The target is Protein regulator of cytokinesis 1 from Sciurus carolinensis.

Target sequence: MKKVIEAIRVELARYWNQCFYSQEQRQVFAPYYAEDYTENLLQLHDAEIVWLRNYYEVHKELFEGVQKWEESWRLFLEFERKASDPSRFTNQGGNLLKEEKQ

Starting nanobody, numbered sequentially along the chain: QVQLQESGGGLVQAGGSLRLSCTASGRGFLILFMGWFRQAPGKEREFVATVRWLRGSTDYADSVKGRFTISRDNAKNTVYLQMNSLKPEDTAVYYCAALFMNVDNPDTADLYWGQGTQVTVSS

All structures and binding outcomes described here come from computation, and none has been measured.

## Trial 1: L111I

Our model estimates that L111I, in the binder's CDR3, sharply diminishes binding. Leu111 lies against the target's Trp73 and Phe76, but with isoleucine the complex cannot be placed reliably. Isoleucine is just as hydrophobic and branches closer to the backbone, so the trouble may be its shape. The starting design remains the incumbent.

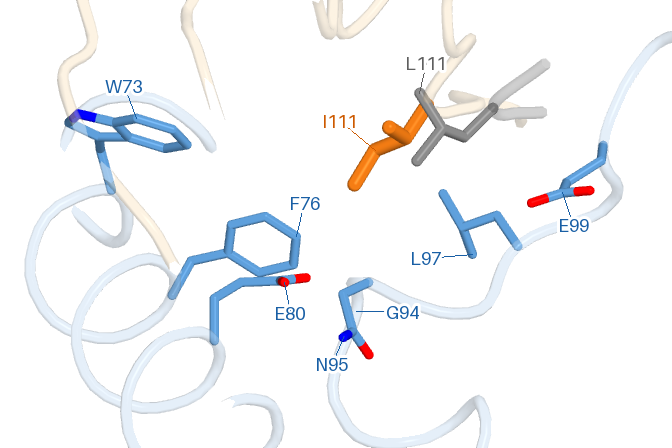
L111I near target Trp73, Phe76 and Glu80, with the old side chain in gray, the new one in orange and the target's residues in blue. Only one of the repeated predictions is pictured each time, with dashes for its possible hydrogen bonds; some don't hold up in repeat predictions, and the text doesn't count them.

## Trial 2: D59G

In predicted binding, the D59G variant is badly impaired. Asp59, in CDR2, forms a salt bridge with the target's Arg81. Glycine removes the carboxylate and makes the backbone more flexible, and no dependable binding geometry emerges. Losing the charge pair is a plausible cause, and the binder keeps Asp59.

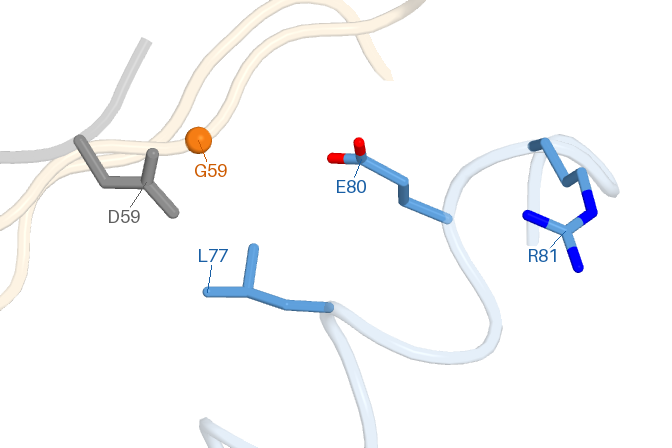
D59G with target Leu77, Glu80 and Arg81.

## Trial 3: L99S

Following L99S, the modelled complex is about as stable as before. Leu99 in CDR3 rests on the target's Trp73, whereas the small, polar serine makes no consistent contact. The binder's Thr50 moves against Trp73, perhaps compensating, while its Leu111 leaves that ring, its Phe33 leaves target Glu70, and its Arg45 loses a salt bridge to target Glu80. Evidently the interface can absorb some rearrangement. With no gain, the incumbent stays.

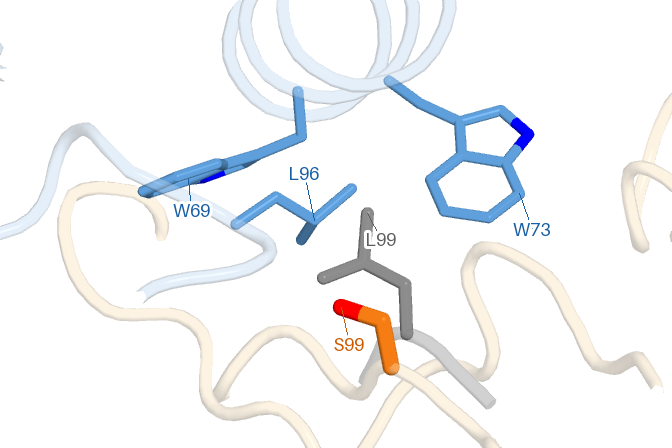
L99S beside the target's Trp69 and Trp73.

## Trial 4: A109H

Built from the incumbent, the A109H variant is predicted to be much the weaker binder. Ala109 in CDR3 sets its methyl group against the target's Trp69. Histidine brings a larger, polar ring to that spot, and the model finds no convincing way to seat the binder. Crowding or polarity could be responsible. The substitution is dropped.

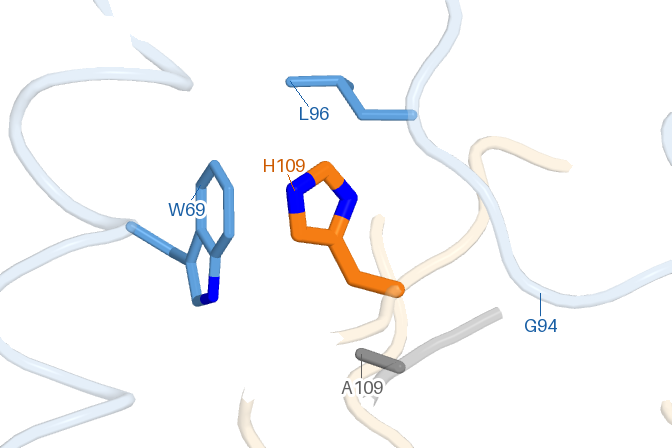
A109H with target Trp69, Gly94 and Leu96.

## Trial 5: D59Y

Grafting D59Y onto the incumbent greatly loosens its predicted grip on the target. Tyrosine cannot reproduce the salt bridge from Asp59 to target Arg81, and the binder's placement again becomes uncertain. A tiny residue and a bulky one now give the same result, which points to the missing negative charge more than to size. Asp59 stays.

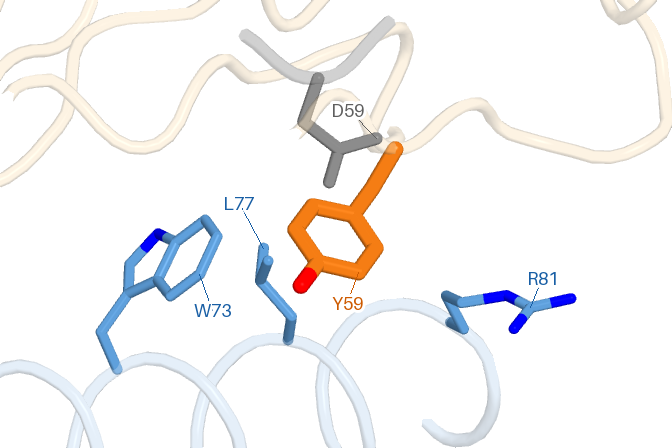
D59Y with the target's Trp73, Leu77 and Arg81.

## Trial 6: T50S and L111G

The model estimates that T50S and L111G together leave binding essentially unchanged. In CDR2, Thr50 only grazes the target's Trp73 and Leu77, while Ser50 settles against Trp73. Gly111 gives up leucine's contacts with Trp73 and Phe76 but makes a main-chain hydrogen bond to the target's Lys98. The binder shifts, bringing its Val103 onto target Leu62 and breaking the bridge from its Arg45 to target Glu80.

Leucine at 111 is therefore dispensable in this setting, and glycine may allow an adjustment that isoleucine does not, although Ser50 could also contribute. Neither substitution is kept.

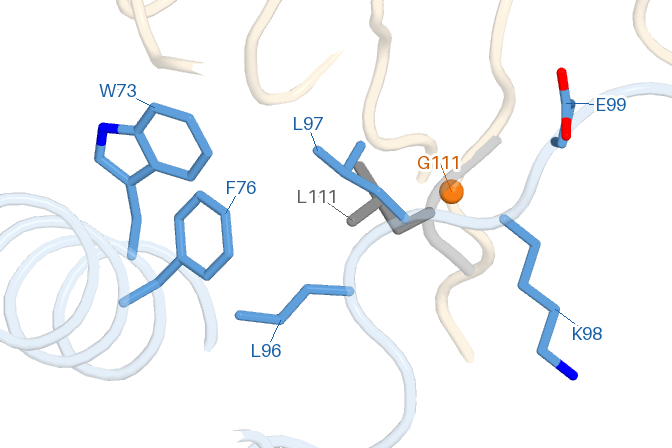
L111G with target Trp73, Phe76 and Lys98.

## Trial 7: P106L

As far as computed binding goes, the P106L variant is improved. Pro106 in CDR3 touches the target's Leu62 and hydrogen-bonds through its backbone to Trp69. Leucine preserves both interactions and also reaches the target's Glu61. The longer nonpolar side chain probably covers more of this helical surface, since even a glutamate offers methylene groups to lean on. This variant becomes the incumbent.

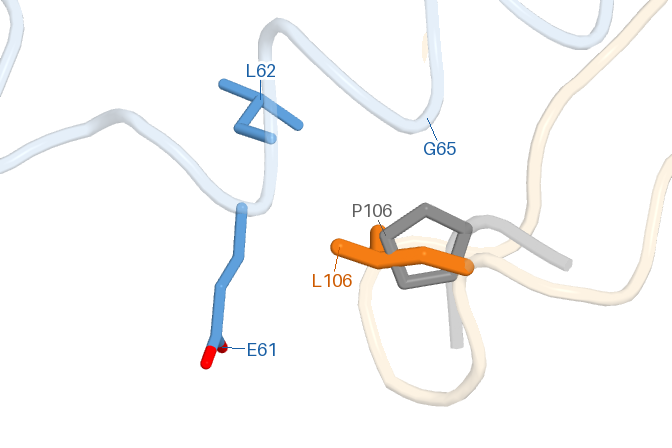
P106L beside target Glu61, Leu62 and Gly65.

## Trial 8: A109S

After A109S, the complex is predicted to be far less stable. Serine fails to hold alanine's contact with target Trp69, and the binder slides into a different position. Its Phe33 trades target Glu70 for Trp69, its Phe37 leaves target Phe76, and its Arg45 parts from target Glu80. New contacts, a salt bridge from binder Arg52 to Glu70 and packing of binder Asp59 on target Leu77, do not make up the difference.

Serine is hardly larger than alanine, so taken with histidine it suggests that this site needs to be nonpolar as well as small. Ala109 is retained.

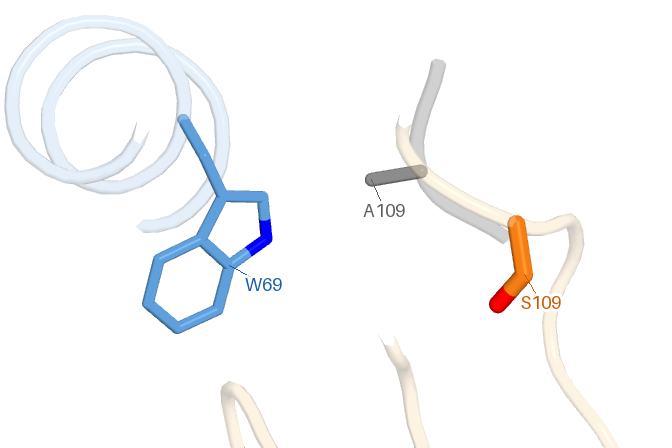
A109S next to the target's Trp69.

## Trial 9: F33N and R55F

The variant carrying F33N and R55F is expected to bind much more weakly than the incumbent. Phe33 in CDR1 lies across the target's Glu70 and Trp73. Arg55 in CDR2 bridges to Glu70, rests on target Phe20 and hydrogen-bonds to the backbone of target Asn17, though it also sits near the like charge of target Arg26.

The pair removes an aromatic ring from one site and a charge from the other, and no trustworthy arrangement of the complex results. Either could be to blame, and both are discarded.

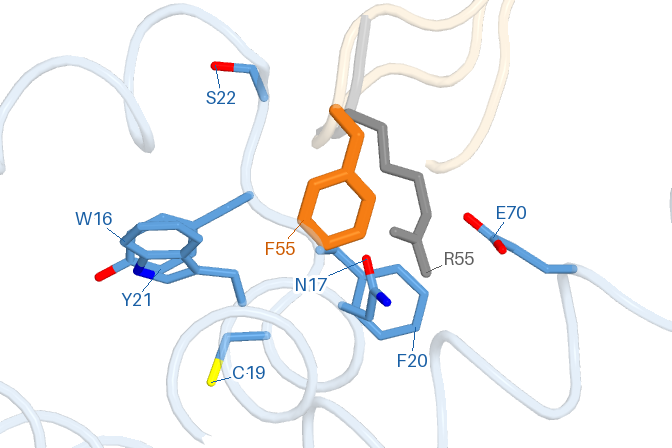
R55F, with the variant laid onto the earlier design's pose, near target Asn17, Phe20 and Glu70.

## Trial 10: L99H

Adding L99H to the incumbent leaves its modelled grip about the same. Histidine contacts the target's Trp69 in place of the Trp73 that leucine touches. In the binder's framework, Phe37 loses contact with target Glu80 and Phe47 with target Arg81. One tryptophan is exchanged for the other with no apparent profit, and the incumbent stands.

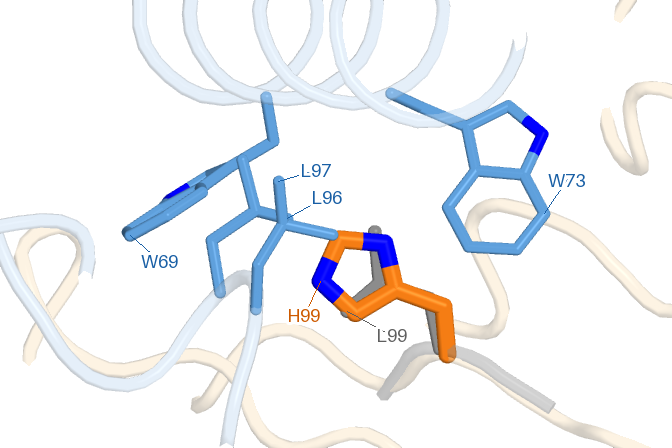
L99H with the target's Trp69, Trp73 and Leu96.

## Trial 11: L99F

Our model estimates that L99F strengthens binding. Phenylalanine keeps leucine's contact with target Trp73 and adds one with Trp69. Serine holds neither tryptophan, and leucine and histidine hold one each, all with similar results. The advantage therefore seems to come from a hydrophobic ring broad enough to engage both at once. Phe99 joins Leu106 in the new incumbent.

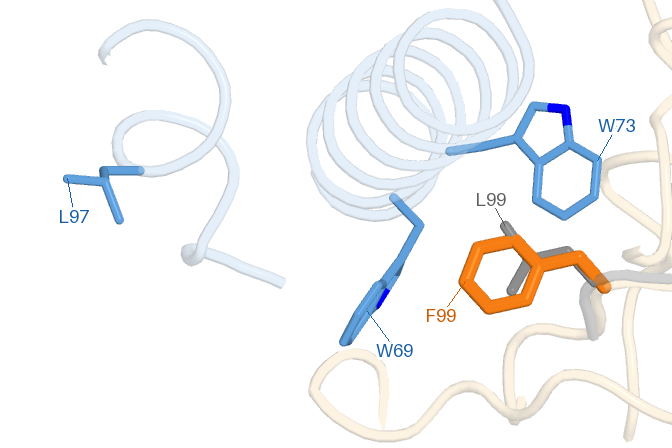
L99F with target Trp69, Trp73 and Leu97.

## Trial 12: D107N

For the D107N variant, predicted binding is virtually unchanged. Asp107 in CDR3 forms a salt bridge with the target's Lys68, whereas the neutral asparagine merely brushes Trp69. The bridge from binder Arg55 to target Glu70 also disappears. These charge pairs appear to contribute little overall, as can happen when water competes well for both partners. Asp107 stays, since nothing is gained.

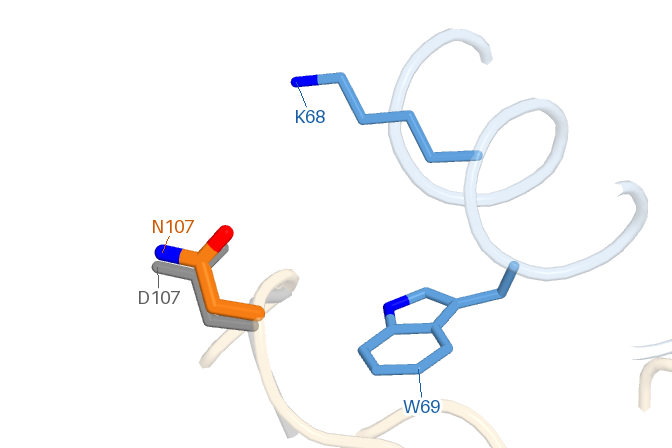
D107N beside target Lys68 and Trp69.

## Trial 13: N102D

With N102D in place, the computed complex is roughly equally stable. Neither asparagine nor aspartate at this CDR3 position makes lasting contact with the target, so the added charge has no direct partner. The salt bridge between binder Arg55 and target Glu70 is lost again, with no evident cost. The substitution is not carried forward.

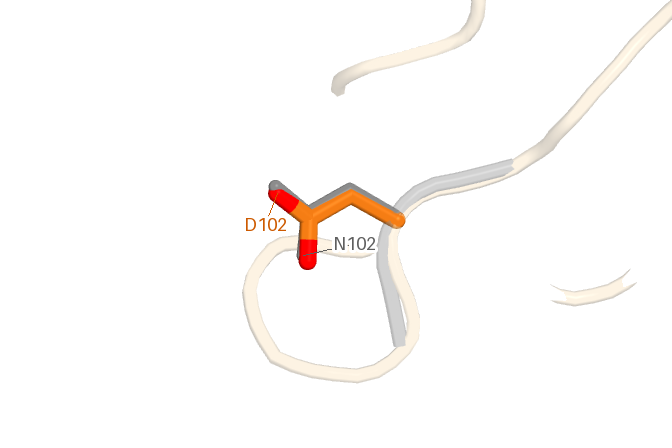
N102D, with the old binder laid onto the new pose and no target residue close enough to be drawn.

## Trial 14: D59L and L106A

Made from the incumbent, the variant with D59L and L106A is by far the weaker binder in the prediction. Leu59 packs against target Leu77 but cannot pair with Arg81, and the neighboring binder residue Tyr60 loses its backbone hydrogen bond to that arginine. Ala106 keeps the backbone bond to target Trp69 but no longer covers Glu61 or Leu62.

Both losses agree with earlier trials at these positions, though their shares cannot be separated. The incumbent is unchanged.

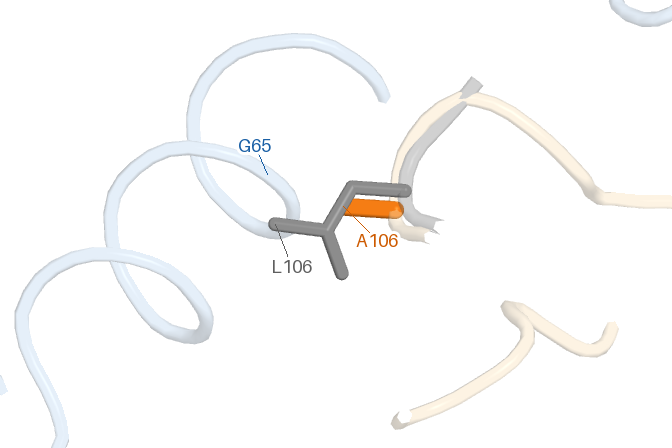
L106A near target Gly65, with the old binder laid onto the new pose.

## Trial 15: T50P and L54R

Introducing T50P and L54R into the incumbent severely weakens its predicted hold. Both lie in CDR2, where Thr50 skims the target's Trp73 and Leu77, and Leu54 nestles against its Phe20 and Val66. The variant yields no reliable model of the complex. Proline could distort the binder's backbone, and arginine puts a charge on a hydrophobic patch, but this trial cannot tell those effects apart. Neither is adopted.

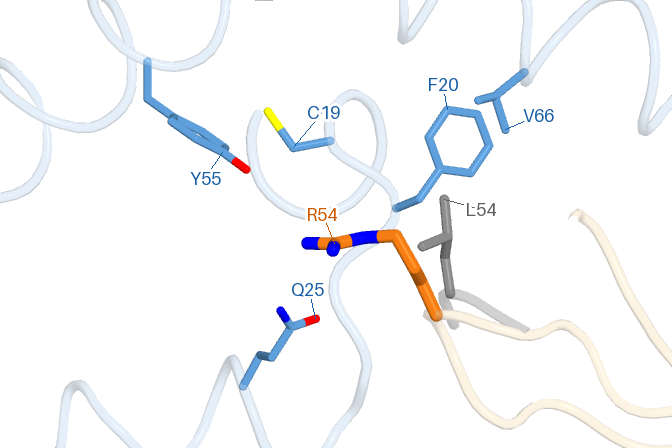
L54R, with the variant laid onto the earlier design's pose, near target Phe20, Gln25 and Val66.

## Trial 16: R52H and R55T

The model estimates that R52H and R55T together boost binding. In CDR2, Arg52 hardly reaches the target's Glu70, whereas His52 hydrogen-bonds to it and packs against both Glu70 and Phe20. Thr55 stays on Phe20, giving up arginine's bonds to target Asn17 and Glu70 but also removing a positive charge from beside target Arg26. Elsewhere, binder Thr50 gains a hydrogen bond to target Trp73, and binder Trp113 regains contact with target Phe76.

A closer fit and less repulsion are reasonable explanations, though neither substitution can be credited alone. Both are kept.

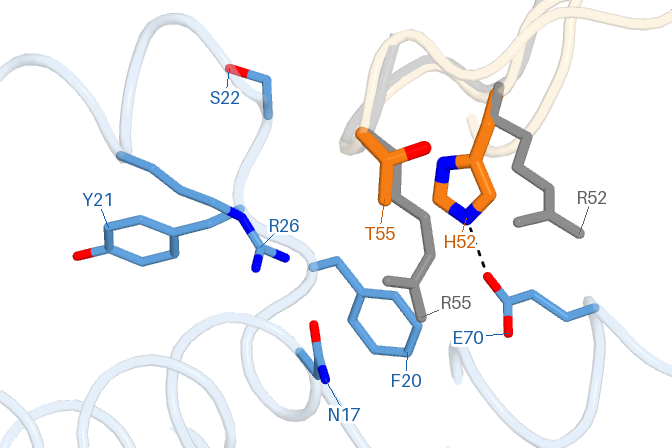
R52H and R55T with target Asn17, Phe20, Arg26 and Glu70.

## The resulting design

The best design overall carries R52H, R55T, L99F and P106L. It is predicted to bind far better than the starting nanobody, and its interface is modelled with confidence.

Final sequence: QVQLQESGGGLVQAGGSLRLSCTASGRGFLILFMGWFRQAPGKEREFVATVHWLTGSTDYADSVKGRFTISRDNAKNTVYLQMNSLKPEDTAVYYCAAFFMNVDNLDTADLYWGQGTQVTVSS

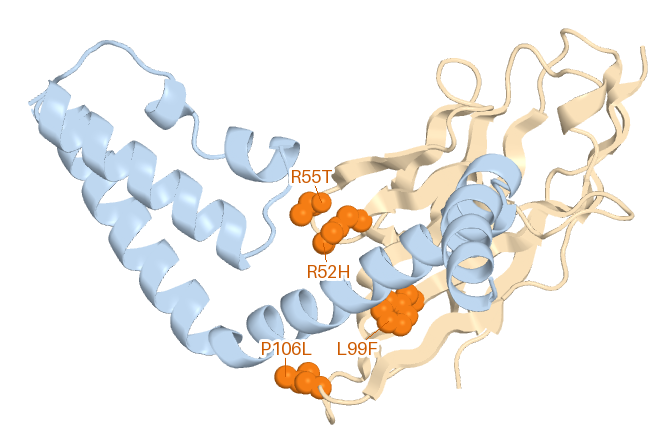
The whole final complex, with the target in pale blue, the binder in pale orange and the side chains that differ from the start as orange spheres.

## What this target wants from a binder

The predictions favor well-fitted nonpolar coverage of the target's helical face, centered on Trp69 and Trp73. On the binder, that means a hydrophobic aromatic ring at 99 to span both, a small nonpolar alanine at 109, and a leucine at 106 to cover target Glu61 and Leu62. Binder Leu32, Phe33, Leu54 and Met101, with framework residues Phe37, Phe47 and Trp113, supply further packing, though none is tested alone.

Among polar contacts, the predictions most clearly favor an acidic side chain at binder position 59, facing target Arg81. The salt bridges from binder Arg45, Arg55 and Asp107 look more expendable. Near target Phe20 and Glu70, His52 and Thr55 together are preferred to two arginines.

The changes to avoid, on these predictions, are removing the charge at 59, putting a polar or bulky residue at 109, and using isoleucine at 111. The combinations F33N with R55F and T50P with L54R are also disfavored, although the responsible member of each pair is unknown.